Designing a minibinder against a viral head decoration protein

An arginine in a loop near the target's C-terminus offers a binder both a positive charge and a long side chain to lean on. The target is a viral head decoration protein, and the site runs from this arginine across a short, lysine-bearing helix to neighbouring loops. The binder is a helical protein of 66 residues. Every structure and outcome here is computed, and no binding has been measured.

Target sequence: MNGHTPFAGNVDLGTYSPVHLFAGSADIVTDHFPVGANLAQYQVFAVNAAGAAVPHDPTASDGTEKAVGITLYAVTQSAGGNVAGYIGGDFNHEVLVWHSSLDTLAKRKAAFLRTNIAIKSLL

Starting binder: SDSDDDREELEEYIHEIVQELLEEEGGVDRDELEIIARPLVFAFGLPIESVEQVVDQMLAMAQALQ

This is the structural model for those sequences.
Amino acid sequence: MNGHTPFAGNVDLGTYSPVHLFAGSADIVTDHFPVGANLAQYQVFAVNAAGAAVPHDPTASDGTEKAVGITLYAVTQSAGGNVAGYIGGDFNHEVLVWHSSLDTLAKRKAAFLRTNIAIKSLL
Amino acid sequence: SDSDDDREELEEYIHEIVQELLEEEGGVDRDELEIIARPLVFAFGLPIESVEQVVDQMLAMAQALQ
């Protein structure tokens, strides 16, 4: 029987990942971070001095040049609160939101060195 | 020791990164390498002034691998 795999008590699900978010079988780890800026879904983010999630900027010199995670969903700063972020797992780099300077796989892998996130291509 | 392990790990990353850049793009340039080196230096707890030294190491590695 070709089934779907619903969430607990819900329905038409194959997936919430729009297109092959995960690129391997590594354990998925999430955590929550105070929102420090507007963030897109699947936004590569860093953590600023206040401990809040902001878009990763590899040209920075204040600690936000190092990627920390990937947001699960979009948030606005004006809503306040926290955002959920992946901090571990294997991810398809093509569905993530990157700083414009990170336009190749090699640059994207380098952003996550020494983390529990591996950046991969499906192909 | 821990510092020797970190230096060896850094050198391994430099080798892998440069090899991938040569395979994907056919070369490297200093501005591209700086974009890679800044987060790498942070990840290893090195001062920001080390970015130039890491870029120079990446350029030397690229010459060695070609």
């Amino acid at each position: 029987m070709n089934g779907h795999t619903p969430f607990a008590g819900n329905v038409d699900l194959g997936t919430y990942s729009p297109v092959h978010l995960f690129a391997g079988s590594a354990d998925i780890v999430t955590d929550h971070f105070p929102v420090g800026a507007n963030l897109a879904q699947y936004q590569v983010f860093a953590v600023n001095a206040a401990g809040a999630a902001v878009p990763h900027d590899p040209t920075a010199s204040d600690g936000t040049e190092k990627a920390v995670g990937i947001t699960l969903y979009a948030v606005t700063q004006s809503a306040g609160g926290n955002v959920a972020g992946y901090i571990g797992g294997d991810f398809n780099h093509e569905v993530l939101v990157w700083h414009s300077s990170l336009d190749t796989l090699a640059k994207r892998k380098a952003a996550f060195l020494r983390t529990n996130i591996a950046i991969k291509s499906l192909l | 020791s821990d510092s020797d392990d970190d230096r060896e790990e850094l050198e391994e990353y430099i080798h892998e990164i440069v090899q991938e850049l040569l395979e994907e793009e056919g070369g490297v340039d200093r501005d591209e390498l700086e974009i890679i080196a800044r987060p790498l230096v942070f990840a290893f707890g090195l001062p920001i002034e080390s970015v130039e030294q890491v870029v120079d190491q990446m350029l030397a590695m690229a010459q060695a691998l070609q």

Below, residues numbered under 50 belong to the binder and all others to the target. The binder's first helix sets Asp6 and Glu9 against that arginine, Arg114, and Glu20 against Lys109. Its second helix lies along the target's helix and reaches the loop around Thr59. Each mutant is made from the running best, initially the starting binder, and compared with it.

Arg38Leu, in the second helix, greatly reduces predicted binding. Arg38 rests on the target's Thr59 and hydrogen-bonds to the backbone of Thr59 and Ala60. Leucine cannot make those bonds, and the model finds no reliable placement for the mutant, suggesting that the starting design depends on this polar anchor.

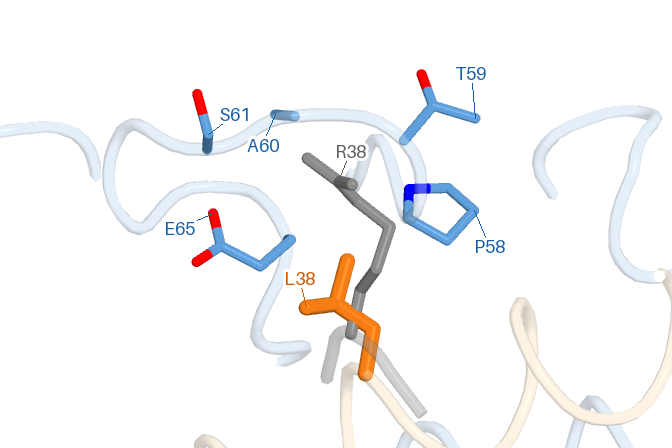
Arg38Leu beside the target's Thr59 and Ala60, with the old side chain gray, the new one orange and target residues blue. In every panel, a dashed line is a polar contact in that particular model; the text counts only contacts that most of the models share.

Asp6Gln/Tyr13His/Ile48Val leaves predicted binding about unchanged. In the first helix, Gln6 gives up the salt bridge to Arg114, while His13 lies against Leu113 as the tyrosine does. Position 48, in the third helix, only grazes Ser61 either way. Arg38 also loses its bond to Thr59. These features seem individually modest, and the edits are not kept.

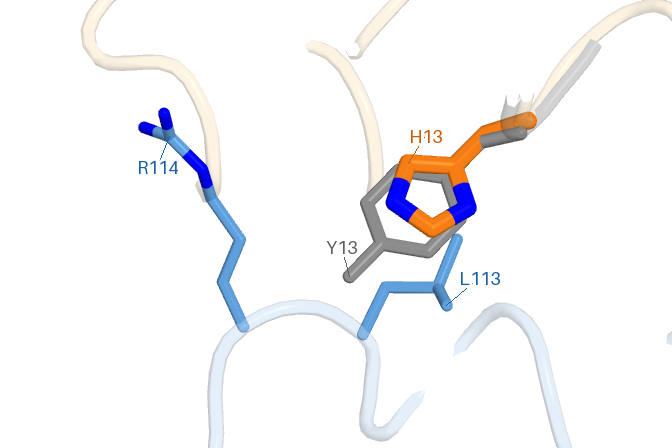
Tyr13His next to the target's Leu113 and Arg114.

Ile36Tyr/Arg38Thr/Ala43Glu scores far below the running best. All three edits fall in the second helix, and no dependable complex emerges. Ile36 normally sits against Lys107 and Ala110, and Ala43 against Lys66 and Arg114. Crowding at either spot could be responsible, as could threonine's short reach toward the Thr59 loop.

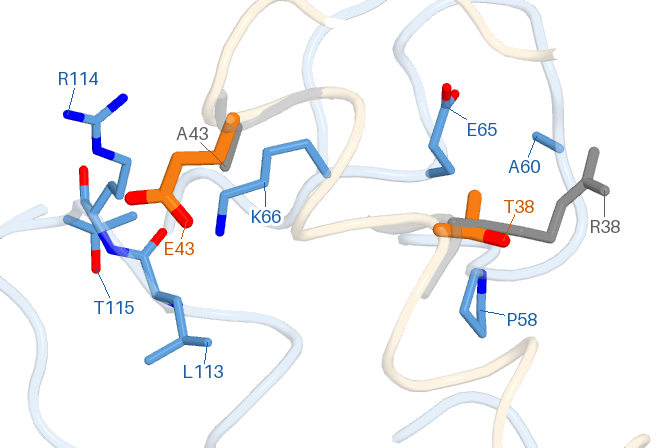
Ala43Glu and Arg38Thr laid onto the earlier pose, near the target's Ala60, Lys66 and Arg114.

With Ala43Leu alone, predicted affinity is much lower. Ala43 comes close enough to the target for a backbone hydrogen bond with Arg114, and the leucine mutant has no trustworthy pose. A larger side chain probably holds this end of the second helix too far away.

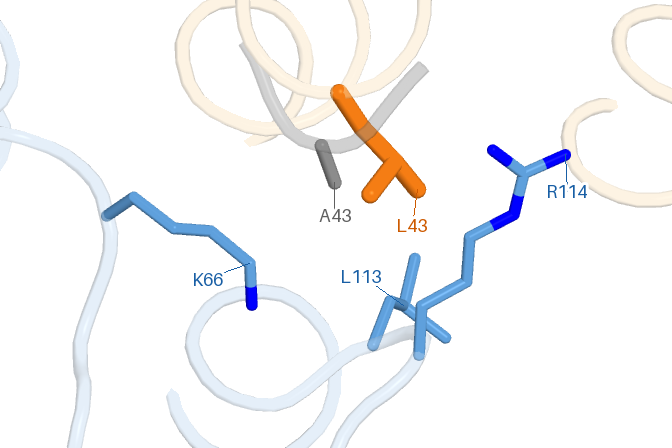
Ala43Leu among the target's Lys66, Leu113 and Arg114.

Glu32Lys makes the binder far less likely to bind, by the model. Glu32, early in the second helix, lies against the target's Lys107 and forms a salt bridge with it. The edit turns an attractive pair into a repulsive one, a likely reason why the mutant cannot be placed with confidence.

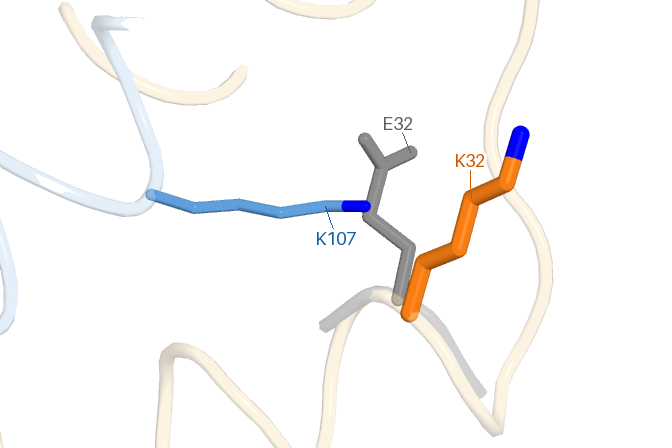
Glu32Lys facing the target's Lys107.

Predicted binding is sharply reduced for Ile36Glu/Arg38Val/Ile48Arg. The edits put a charge on the nonpolar contact with Lys107 and Ala110, remove the arginine's hydrogen bonds and add a long side chain near Ser61. With no reliable structure, their effects cannot be separated.

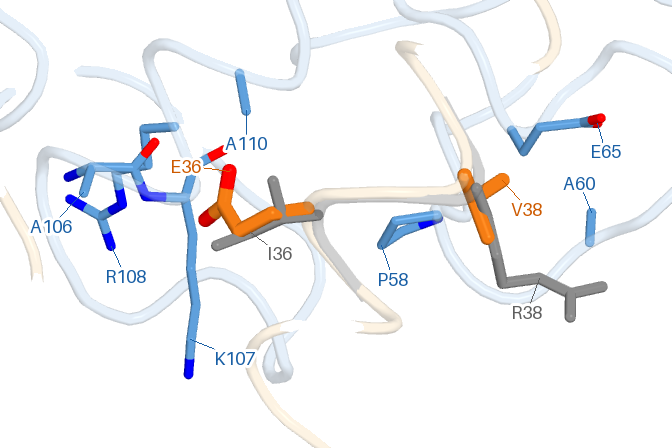
Arg38Val and Ile36Glu laid onto the earlier pose, near the target's Ala60, Lys107 and Ala110.

Ile36Asp/Leu40Ile/Ala43Gln also scores far below the running best. Along the second helix, aspartate replaces a greasy contact with the target's helix, isoleucine reshapes the residue touching Leu113, and glutamine enlarges position 43. The pose is uncertain, though crowding at 43 would agree with the Ala43Leu result.

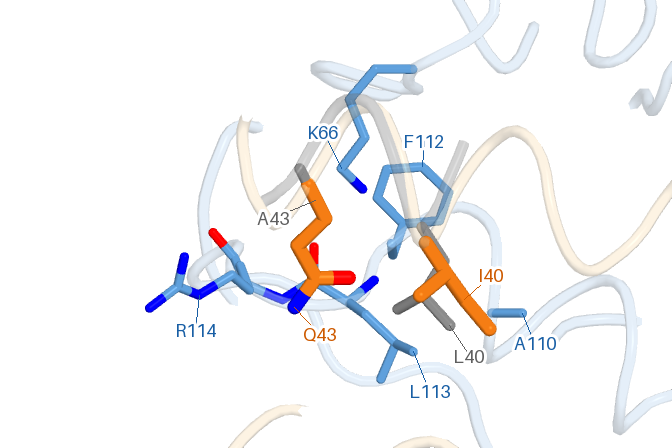
Ala43Gln and Leu40Ile laid onto the earlier pose, near the target's Lys66, Leu113 and Arg114.

For Glu20Leu/Glu32Gln/Ile35Tyr, predicted affinity is lower. The charges that pair with Lys109 and Lys107 both disappear, and a bulky ring replaces the isoleucine lying against Pro58 and Ser101. Weaker attraction to the lysines is a plausible cause, but the model offers no firm pose to check it against.

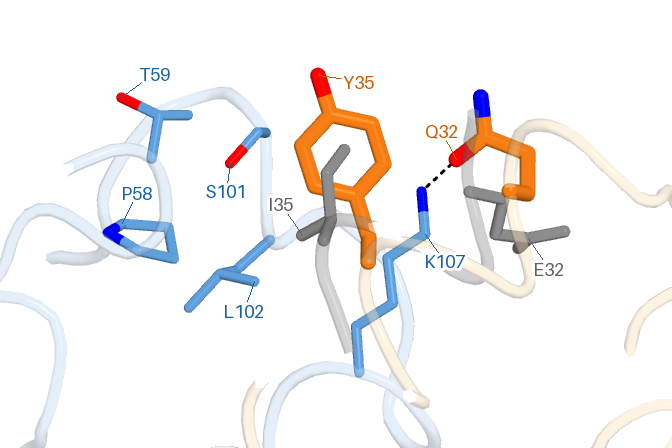
Ile35Tyr and Glu32Gln near the target's Pro58, Ser101 and Lys107.

Glu25His/Ile35Asn/Arg38Asn reduces predicted binding by a wide margin. Glu25, in the first helix, only brushes Thr104. The asparagines remove more: Ile35's nonpolar contact with Pro58 and Ser101, and Arg38's long reach to the loop backbone. These are the likelier causes, although the mutant's placement is unresolved.

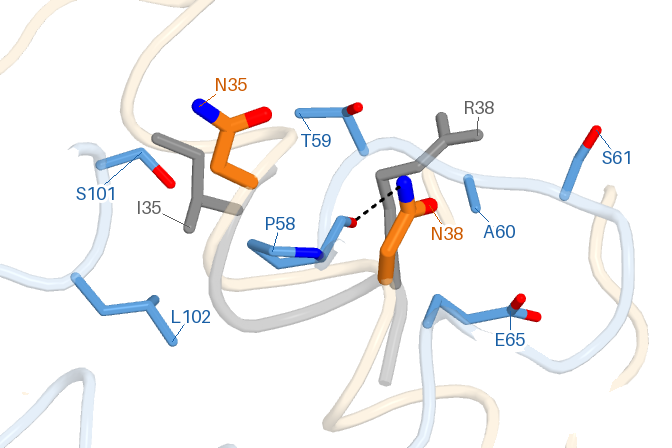
Arg38Asn and Ile35Asn near the target's Pro58, Thr59 and Ser101.

Ile17Leu, in the first helix, greatly improves predicted binding. Isoleucine only skims Ala110 and Leu113, whereas leucine settles onto Ala106 and Ala110. Its branch lies farther from the backbone, which probably suits the shallow surface these alanines form, and leucine also favors helices more. Nearby, Glu20 now leans on Lys109, Leu21 meets Thr104, and Glu24 hydrogen-bonds to Thr104. Meanwhile Ile35 leaves Pro58 and Arg38 loses its hold on Thr59, so the interface seems to shift toward the first helix. This mutant becomes the running best.

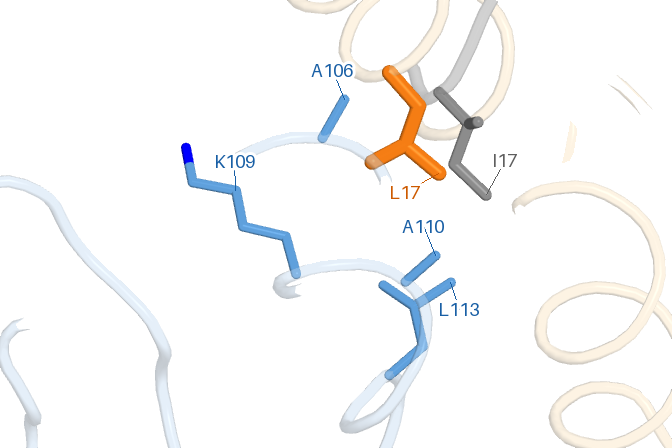
Ile17Leu against the target's Ala106, Lys109, Ala110 and Leu113.

Pro39Leu/Phe42Thr/Ile48Lys scores above the running best. In the second helix, Pro39 touches Ala110, while Leu39 spreads across Lys107, Ala110 and Ala111. Thr42 keeps the phenylalanine's contacts with Glu65 and Lys66, and Lys48 just reaches Glu65. Broader nonpolar cover and removal of a proline from a helix could explain the gain, but no edit is tested alone. The newly gained contacts of Glu20, Leu21 and Glu24 lapse, though Glu24 now bonds to the backbone of Leu105 and Ala106. All three edits are carried forward.

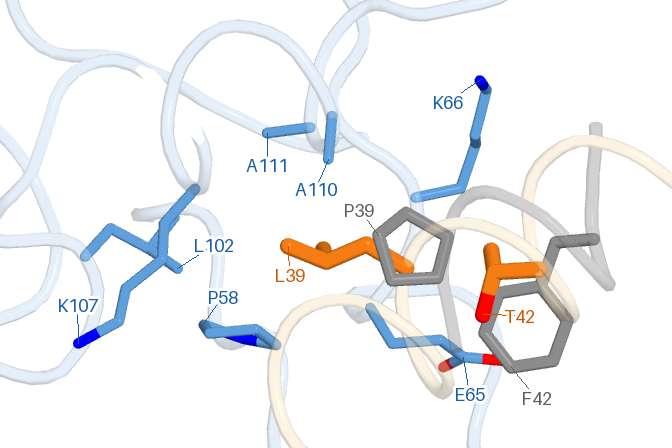
Pro39Leu and Phe42Thr near the target's Glu65, Lys66, Lys107, Ala110 and Ala111.

Glu24Val/Glu25His/Arg38Val is much less likely to bind, by the model. Glu25 and Arg38 make only glancing contact by now, but Glu24 accepts hydrogen bonds at the start of the target's helix, where exposed backbone amides welcome a carboxylate. Valine cannot do this, making it the main suspect, although no reliable pose is available.

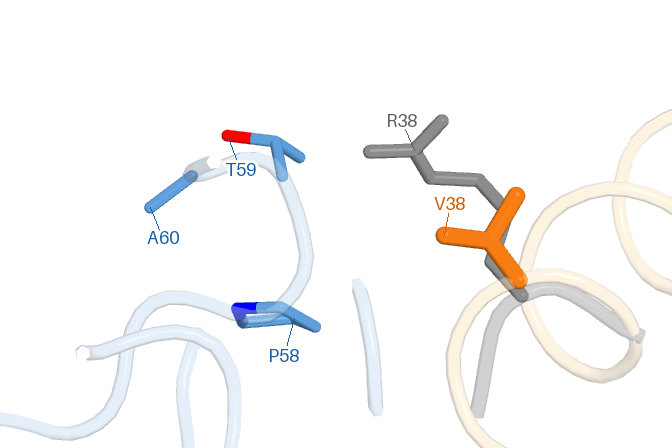
Arg38Val laid onto the earlier pose, beside the target's Pro58, Thr59 and Ala60.

Glu49Ser leaves predicted affinity essentially the same. Neither side chain at this third-helix position makes lasting contact with the target, which probably explains the indifference. The running best keeps its glutamate.

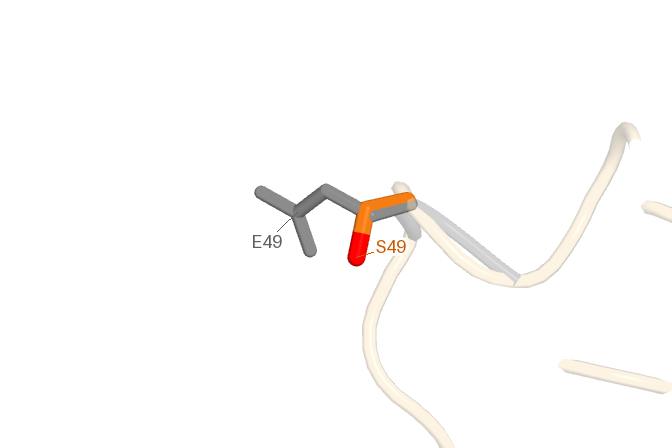
Glu49Ser, with no target residue close enough to be drawn.

With Glu24Asp/Glu32Met/Leu39Pro, predicted binding is greatly reduced. Asp24 keeps the charge but loses touch with the target, apparently too short to reach the backbone. Met32 still lies on Lys107, without the salt bridge, and Pro39 meets Lys66 and Ala111 but gives up Lys107 and Ala110. Glu25, Ile36 and Arg38 gain contacts, yet Leu17 and Glu20 both come away from Ala106, suggesting a loosened first helix.

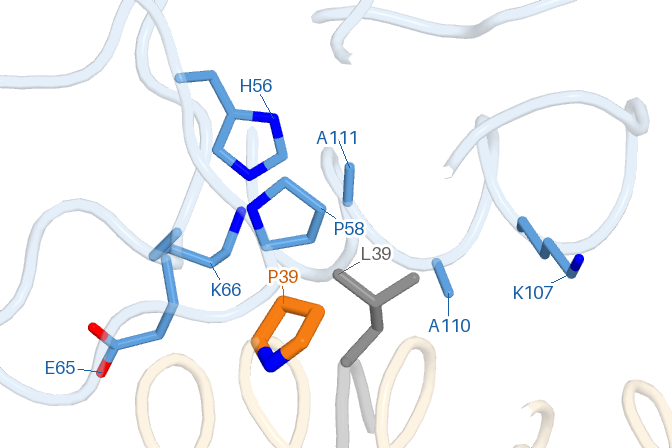
Leu39Pro near the target's Lys66, Lys107, Ala110 and Ala111.

Predicted affinity is far lower for Glu16Gln/Glu24Tyr/Leu39Met. Gln16 loses a faint contact with Lys109, and Tyr24 makes none of the glutamate's backbone bonds. Met39 keeps all the leucine's partners and adds Leu102, and Glu32, Ile36 and Leu40 gain contacts too. However, Leu17 lifts off Ala106 and Ala110. Extra contact along the second helix does not appear to make up for losses along the first.

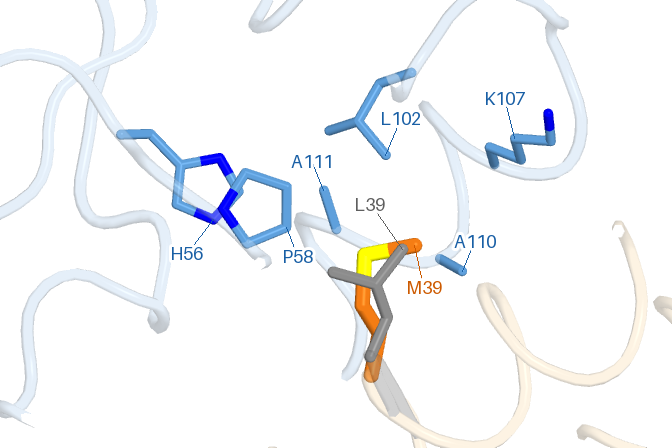
Leu39Met among the target's Leu102, Lys107, Ala110 and Ala111.

Asp6Glu scores about level with the running best. Either acid at this first-helix position forms the salt bridge to Arg114, whose flexible side chain can presumably accommodate both lengths. Ala43 regains a backbone hydrogen bond to Arg114 without evident benefit, and the edit is not kept.

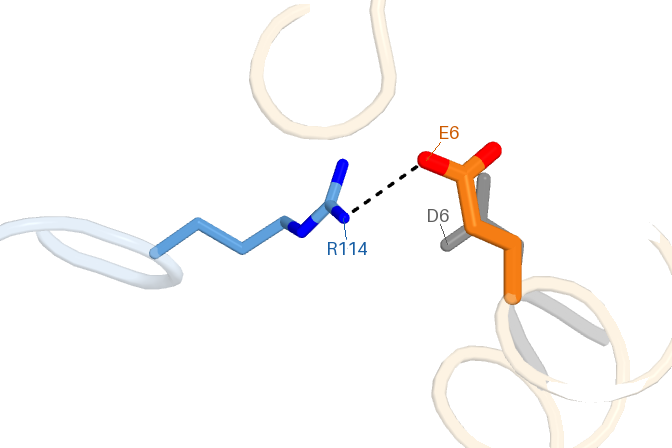
Asp6Glu beside the target's Arg114.

Glu32Lys/Leu40Met/Ala43Lys strongly reduces predicted binding. Lys32 stays against Lys107 but loses the salt bridge. Met40 sits more firmly on Leu113, while Lys43 trades Arg114 for contact with Phe112 and hydrogen bonds to the backbone of Ala67 and Ala111. Despite these additions, the result agrees with the earlier single edits that reversed the charge at 32 and enlarged 43.

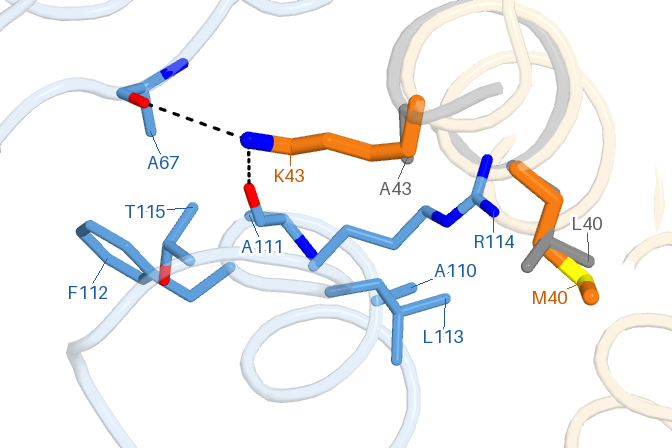
Ala43Lys and Leu40Met near the target's Ala67, Ala111, Phe112 and Leu113.

Tyr13Asp/Glu32Asp/Arg38Leu is more likely to bind, by the model. Asp13 still touches Leu113, and Asp32 preserves the salt bridge to Lys107, although it sits near the like-charged Asp103. Leu38 rests on Thr59, which the arginine now hardly reaches. Leu21 and Glu24 gain contact with Thr104, while Ile36 leaves Ala106. The contacts do not single out a cause. Arg38Leu was very costly in the starting design and is probably tolerated here because the interface no longer relies on the arginine's hydrogen bonds. The mutant becomes the running best.

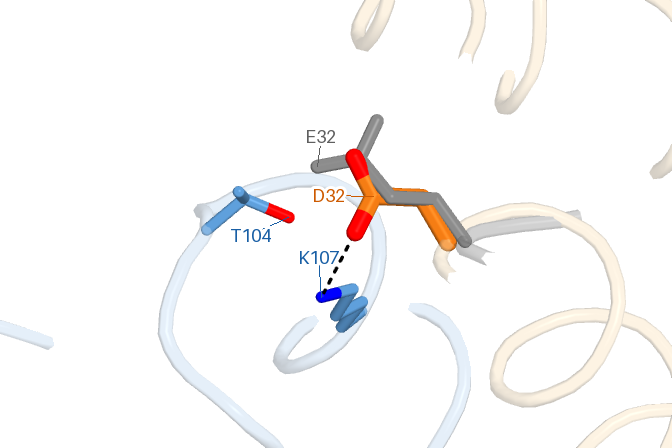
Glu32Asp near the target's Thr104 and Lys107.

Asp32Leu/Leu39Ile/Ala43Glu has a much lower predicted affinity. It removes the acid facing Lys107, reshapes the leucine spanning Pro58, Lys107, Ala110 and Ala111, and puts a larger, charged residue beside Leu113. Any of these could contribute, and the model settles on no convincing complex.

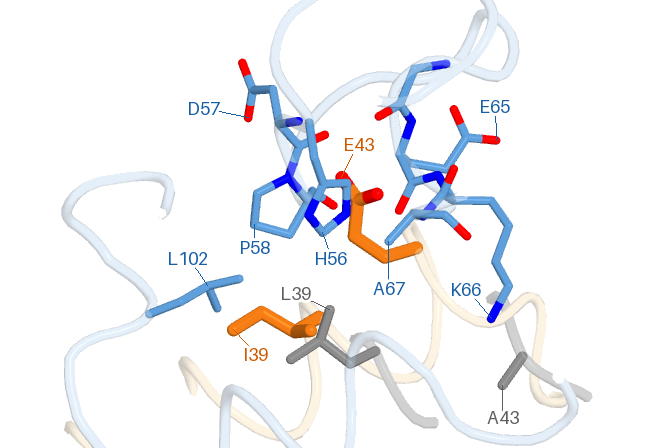
Leu39Ile and Ala43Glu laid onto the earlier pose, near the target's Pro58, Glu65 and Lys66.

The best design overall carries Tyr13Asp/Ile17Leu/Glu32Asp/Arg38Leu/Pro39Leu/Phe42Thr/Ile48Lys. It scores far above the starting binder, and its interface is predicted with confidence.

Final binder: SDSDDDREELEEDIHELVQELLEEEGGVDRDDLEIIALLLVTAFGLPKESVEQVVDQMLAMAQALQ

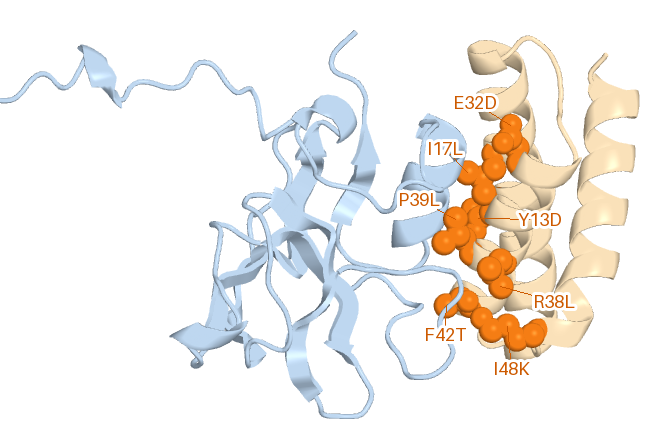
The whole final complex, with the target pale blue, the binder pale orange and side chains that differ from the start shown as orange spheres.

The predictions favor a binder that covers the target's alanine-rich helix with leucines and meets the surrounding basic residues with acids. Leucine at binder position 17, over Ala106 and Ala110, has the clearest support. Leucine at 39 covers the adjoining surface, though its benefit is seen only alongside other edits. Leu21, Ile35 and Ile36 complete the nonpolar face.

At the edges, the model prefers glutamate or aspartate at 32 for Lys107, and glutamate at 24 for the backbone of Leu105 and Ala106, although 24 is never edited alone. Glu20 pairs with Lys109, and Asp6 and Glu9 with Arg114, with some freedom at 6. Positions 13, 42, 48 and 49 tolerate substitution. Position 38 depends on the pose, favoring arginine while it anchors the Thr59 loop and accepting leucine in the later arrangement.

The predictions argue against enlarging Ala43, removing or reversing the negative charge at 32, replacing Glu24 even with aspartate, and adding contacts elsewhere at the cost of lifting the first helix off the target.